# A nanobody on the helical face of a RovC-like domain

The surface covered by this nanobody was mostly helical, with a pair of aspartates and an arginine beside a stretch of methionine, valine and aromatic side chains. It belonged to the T6SS transcription factor RovC-like DNA binding domain-containing protein from Mesorhizobium. Every structure and binding effect described here was computed rather than measured.

Target sequence: MEYRAVTKVTTKPGIKEEVPWSDSLTTYDKQHFTTYMRLLDAAADDASREEIAQGILGIDPVQEPERAQKAVRSHLDRANWMVTTGYKEVTTGYKELFAG

Starting nanobody: QLQLQESGPGLVKPSETLSLTCTVSGGSSNIGLQRLGWIRQPPGKGLEWIGHILGGRFTIYNPSLENRVTISVDTSKNQFSLKLSSVTAADTAVYYCARLQFGDDGGPYFAYRGQGTLVTVSS

The two are predicted to dock like this:
Amino acid sequence: MEYRAVTKVTTKPGIKEEVPWSDSLTTYDKQHFTTYMRLLDAAADDASREEIAQGILGIDPVQEPERAQKAVRSHLDRANWMVTTGYKEVTTGYKELFAG
Amino acid sequence: QLQLQESGPGLVKPSETLSLTCTVSGGSSNIGLQRLGWIRQPPGKGLEWIGHILGGRFTIYNPSLENRVTISVDTSKNQFSLKLSSVTAADTAVYYCARLQFGDDGGPYFAYRGQGTLVTVSS
């Protein structure tokens, strides 16, 4: 395993309270694809809404309880749509994550 | 909480089809919403990715195996399967089912791997 430099400033993409909704894949969806997949996994593992808000979306559920609740719900709804209904466009972008 | 368990015959004859089932228990009943797949380890070798399925319908396979492999999901039984056709002794390995997950760095990895089942290809 290679040694890696550790000091890094990381800027998170802007997490919206309400996911932009469309019947097709949006730019926001493409930017947050792995976030959606992590949301679905956390839900499958019975993580609480608060754990999802803080650990995945970066929203403090104590300081911003309404924003956390809305963001988790809207992102879970969108992620569910992506893997059930919006699937065709998702699978194209998904394959690119595994292109060598 | 999430548990995966492999099942199927441990002995397969050359040229036949290896068939395994993974039963998913614990956690959510939404197996069709997860990325589920198979890896294997031939004796004395490293882990080899076989493939996985997204949304119960979209499959991505290791290119070296894709002509012989099929992965499918039965959501009513919380099961998914591996079929590997035309097997040879080179397909002898411990087979594992697992969930493909993404870390904070965006890289994929396999999690919740079962204990594995040895499949021997032999006459």

Numbering runs sequentially along each chain, without an antibody scheme. Initially, binder R35 and R99 formed salt bridges with target D41, and R99 also reached target D45. CDR2 gathered around target Y94, while binder F102 lay against target T34, M37 and L97. Each candidate was made from, and compared with, the best design so far, called the incumbent.

## CDR3 and the rim of the site

The first candidate combined G103→V and D104→R in CDR3 and was predicted to bind worse. Binder D104 had formed a salt bridge with target R38, which G103 grazed. The variant could not be placed reliably. Repulsion between arginines is a plausible cause, though valine could also have restricted the loop.

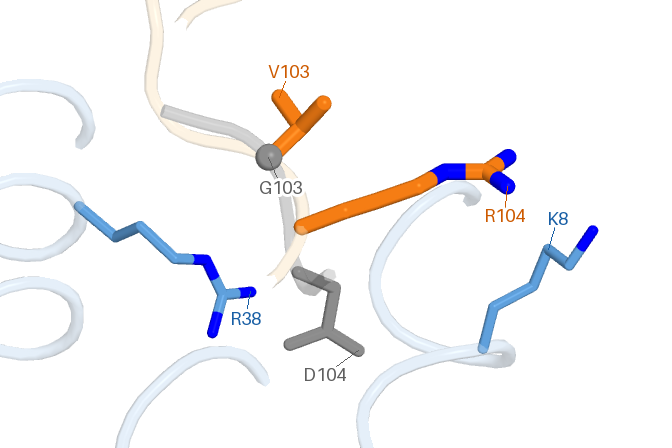
G103→V and D104→R near target K8 and R38, with old side chains in gray, new ones in orange and target residues in blue. Throughout, dashed lines are the polar contacts of just the one model drawn; the text goes by what most predictions agree on, which may be fewer bonds.

Q101→I, also in CDR3, left predicted binding about the same, and the incumbent stayed. Isoleucine rested against target D41, which glutamine had only brushed. The pose shifted, bringing binder W49 onto target F98 but breaking the backbone hydrogen bond between binder S28 and target A44, so gains and losses may have cancelled.

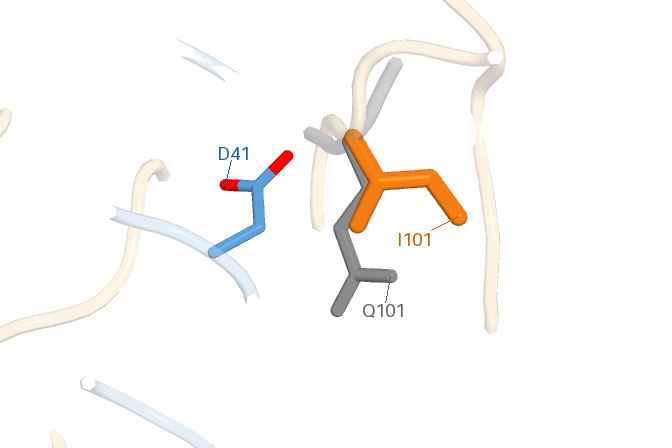
Q101→I beside target D41.

A candidate with G27→K in CDR1 and T59→K in CDR2 underperformed in silico. Binder G27 had skimmed target A44 and D46, while T59 had no lasting contact. No dependable pose emerged, and those sparse contacts do not explain the result.

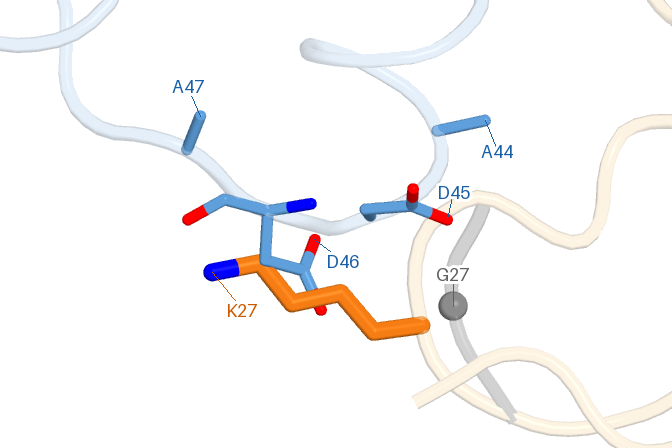
G27→K overlaid on the incumbent's pose, near target A44, D45, D46 and A47.

## The region around target M37 and Y94

Together, R35→N in CDR1 and F102→Q in CDR3 were predicted to weaken binding. Both original residues had touched target M37. The new arrangement was uncertain, but asparagine lacks the charge to pair with target D41, and glutamine offers less nonpolar surface than phenylalanine. Either loss could have mattered.

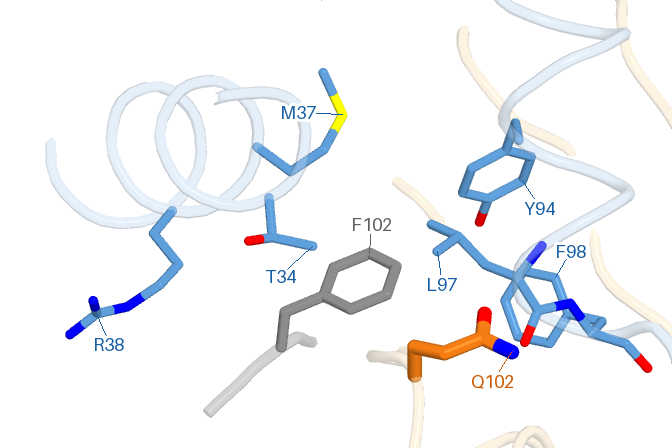
F102→Q overlaid on the incumbent's pose, among target T34, M37, Y94 and L97.

With R35→P, R57→N and Q101→R, the nanobody was less likely to bind, by the model, and had no convincing pose. Proline removed the charge that binder R35 offered target D41, and the new arginine at 101 apparently did not compensate. Shortening binder R57, which had leaned on target Y87, may also have contributed.

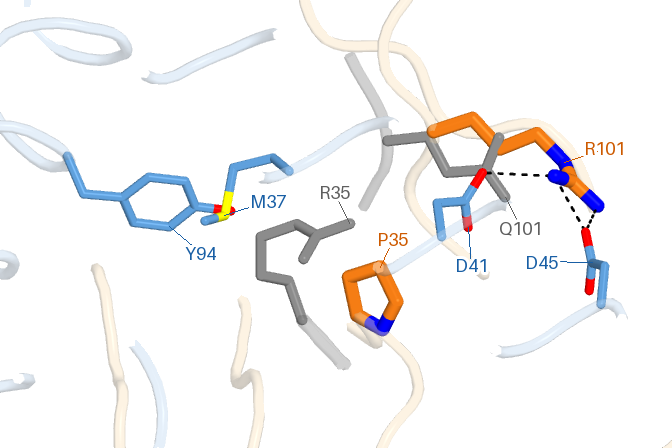
R35→P and Q101→R with target M37, D41, D45 and Y94.

T59→D alone made no appreciable difference in silico and was not kept. Where threonine had lacked a steady partner, aspartate brushed target K95 without forming a salt bridge. Neighbouring binder F58 exchanged its contact with target K95 for one with V90.

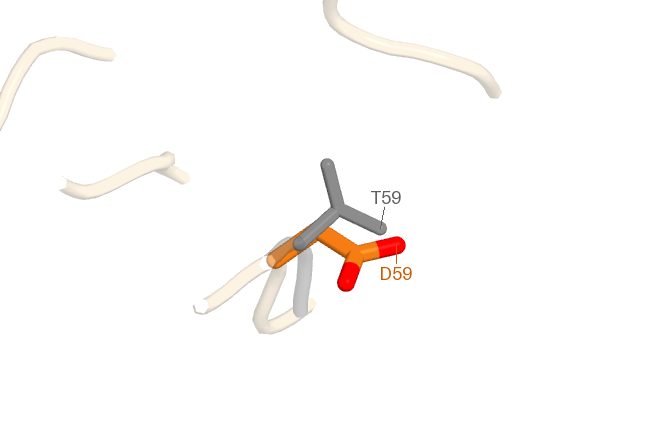
T59→D, with no target residue near enough to be drawn.

Predicted binding was weaker for the combination L54→V, F58→A and G103→Q. In CDR2, binder F58 had spanned target Y87, T91, Y94 and K95, and binder L54 had also met Y94. Trimming both probably cost hydrophobic contact, although the variant's placement was unresolved and glutamine in CDR3 may have shared the blame.

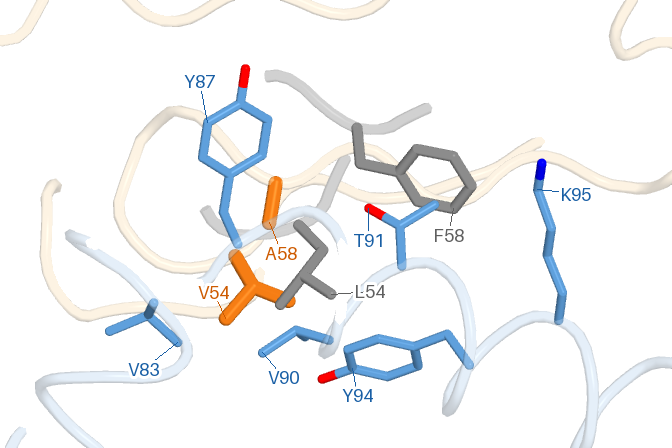
F58→A and L54→V facing target V83, Y87, T91, Y94 and K95.

The candidate carrying R57→S and Q101→L outperformed the incumbent in silico and replaced it. Serine kept only a light touch on target Y87, while leucine settled against target D41. In the shifted pose, binder R35 hydrogen-bonded to target Y94 and binder F58 reached target V83. Isoleucine at 101 had also covered D41 without a predicted gain, so that contact alone is an insufficient explanation, and neither mutation can take sole credit.

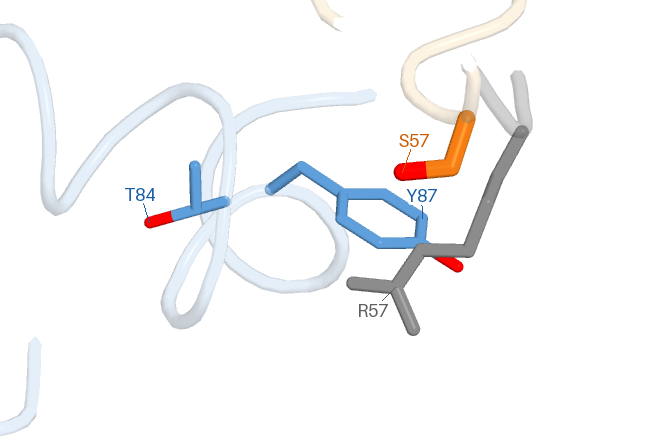
R57→S near target T84 and Y87.

H52→D in CDR2 with Y109→N in CDR3 was predicted to weaken binding greatly. Binder H52 had hydrogen-bonded to target Y94 and nestled against it and target F98, whereas binder Y109 only grazed target Y3. Burying a carboxylate among aromatic rings could be costly, but no trustworthy pose was available to support that reading.

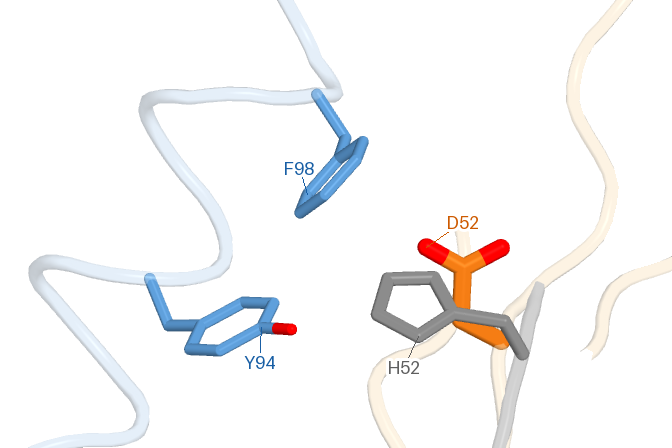
H52→D overlaid on the incumbent's pose, beside target Y94 and F98.

## Binder position 102 and the surrounding loops

The single mutation F102→W was predicted to strengthen binding and was carried forward. Tryptophan kept phenylalanine's contacts with target T34 and M37 and its backbone hydrogen bond to target D41. It left target L97, reached F33, R38 and Y94, and added a hydrogen bond to T34. The larger indole, which offers both a broad face and a hydrogen-bond donor, probably suited this partly polar surface. As the pose moved, binder L54 met target L40, while binder R35 and H52 lost their hydrogen bonds to target Y94.

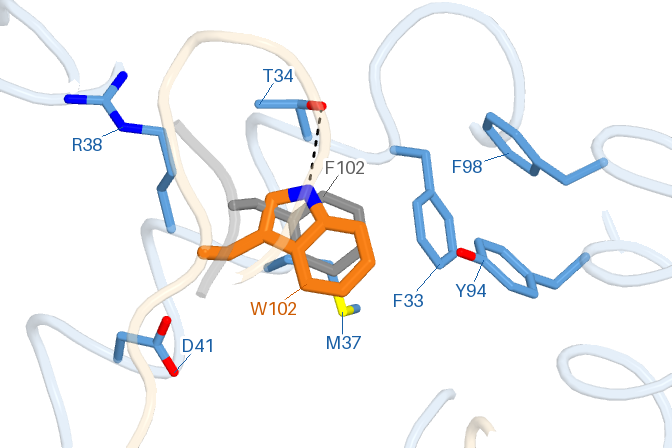
F102→W among target F33, T34, M37, R38, D41 and Y94.

Adding Q34→Y, S57→R and P108→I gave a candidate predicted to bind better, which became the incumbent. In CDR1, tyrosine lay against target A44, where glutamine had made no stable contact. The restored arginine touched target Y87, as serine by then did, and position 108 remained without a steady partner. Binder R99 also gained a hydrogen bond to the backbone of target D41. The tyrosine contact is a tempting explanation, but it was never tested alone.

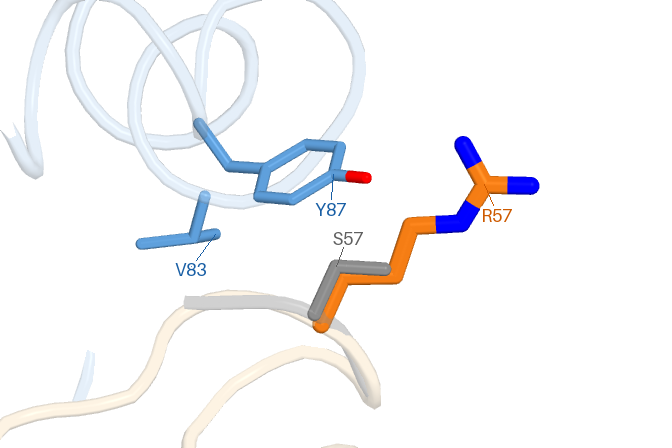
S57→R beside target V83 and Y87.

I108→V performed about as well as the incumbent in silico and was not adopted. Isoleucine had made no persistent contact and valine merely brushed target Y3, consistent with a peripheral position indifferent to so small a change.

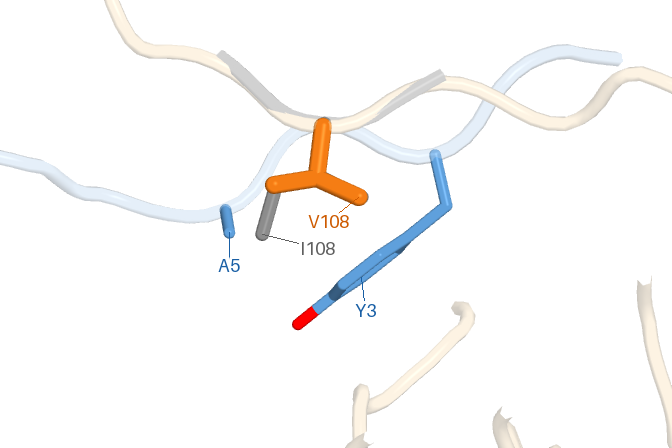
I108→V near target Y3 and A5.

## The acidic patch and its nonpolar neighbours

Predicted binding was far weaker after R99→V and Y109→K. Binder R99 had linked the backbone of target D41 with the carboxylate of target D45, and binder Y109 had rested on target E2. The variant's position was uncertain. Valine can reproduce neither of the arginine's polar bonds, a likely cause, though the tyrosine was lost too.

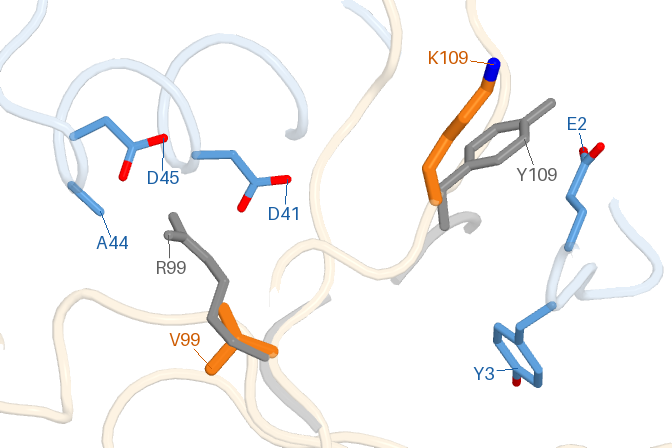
R99→V and Y109→K overlaid on the incumbent's pose, with target E2, Y3, D41 and D45.

On its own, L54→N underperformed in silico. Leucine had contacted target L40 and V83, whereas asparagine lay against target Y94 and hydrogen-bonded to it. The pose shifted, separating binder R35 from target M37 and binder R57 from target Y87. The new contacts apparently did not repay the loss of the old ones.

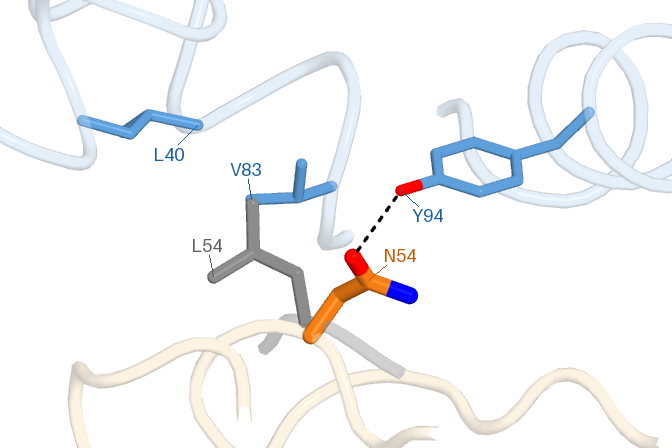
L54→N with target L40, V83 and Y94.

R35→P paired with R99→E made the nanobody much less likely to bind, by the model. These arginines had formed salt bridges with target D41 and D45, respectively. No reliable pose remained, plausibly because both positive charges were gone and a carboxylate would now face an acidic patch.

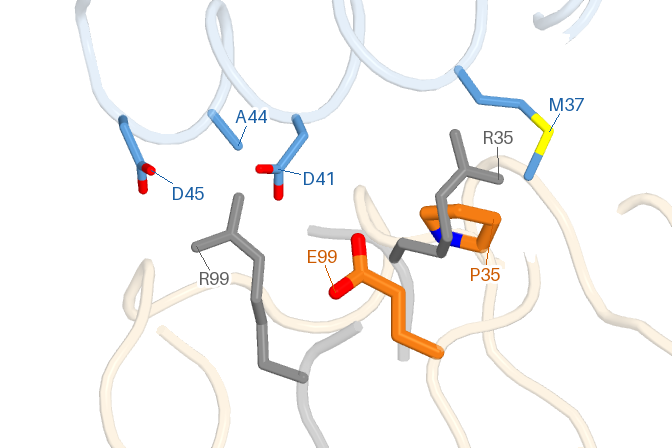
R35→P and R99→E opposite target M37, D41, A44 and D45.

The candidate with R57→W, W102→L and G106→H was predicted to bind far worse and could not be positioned with confidence. Leucine would lack the reach of binder W102 across target F33, T34, M37 and Y94. However, binder R57 had touched target Y87 and binder G106 had skimmed target T34, so new rings at those positions may also have interfered.

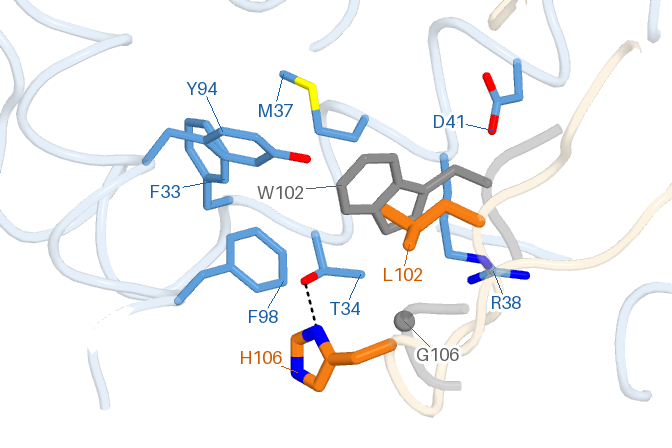
W102→L and G106→H among target F33, T34, M37 and Y94.

L33→K, R99→V and G106→F together underperformed by a wide margin in silico, again without a clear pose. Binder L33 and G106 had made only glancing contact with target A44 and T34, respectively. Losing the salt bridge from binder R99 to target D45 is the simplest explanation, though the added charge and bulk were not tested separately.

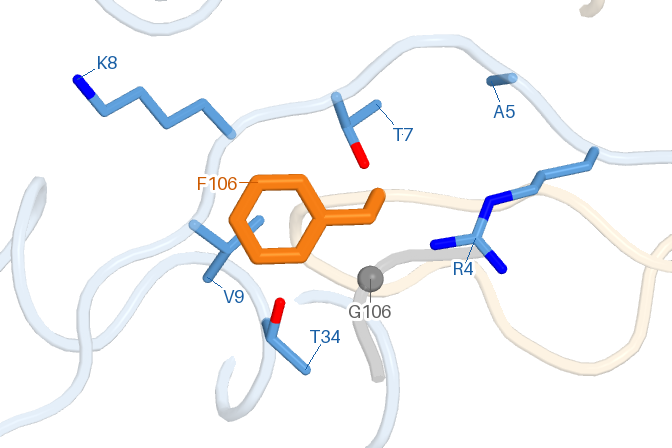
G106→F overlaid on the incumbent's pose, near target R4, K8 and T34.

## The interface as a whole

The best design overall carried Q34→Y, Q101→L, F102→W and P108→I. It was predicted to bind far better than the start, with moderate confidence in its modelled interface.

Final sequence: QLQLQESGPGLVKPSETLSLTCTVSGGSSNIGLYRLGWIRQPPGKGLEWIGHILGGRFTIYNPSLENRVTISVDTSKNQFSLKLSSVTAADTAVYYCARLLWGDDGGIYFAYRGQGTLVTVSS

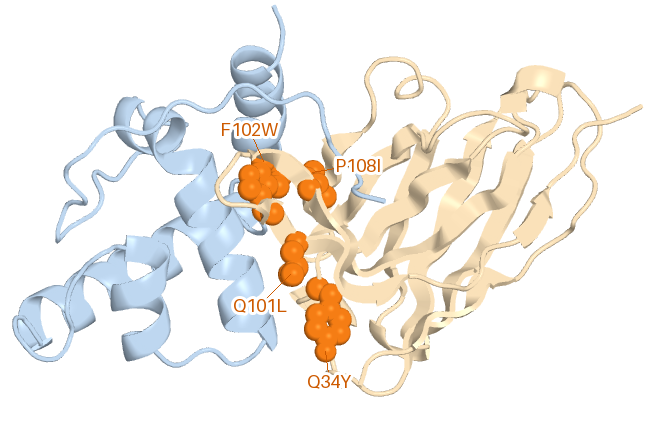
The final complex, with the target in pale blue, the binder in pale orange and side chains that differ from the start as orange spheres.

The predictions favored arginines at binder positions 35 and 99, facing target D41 and D45, although these were only ever replaced alongside other mutations. Single mutations gave firmer support to tryptophan at 102, over target T34 and M37, and to nonpolar leucine at 54, against target L40 and V83. Evidence from combined mutations also favored an aromatic ring at 58, tyrosine at 34, leucine at 101, histidine at 52 and aspartate at 104, near target R38.

The predictions disfavored candidates that stripped positive charge from opposite the acidic patch, brought like charges together, or shrank the large aromatic side chains. They also argued against trading a well-placed hydrophobic contact for a hydrogen bond.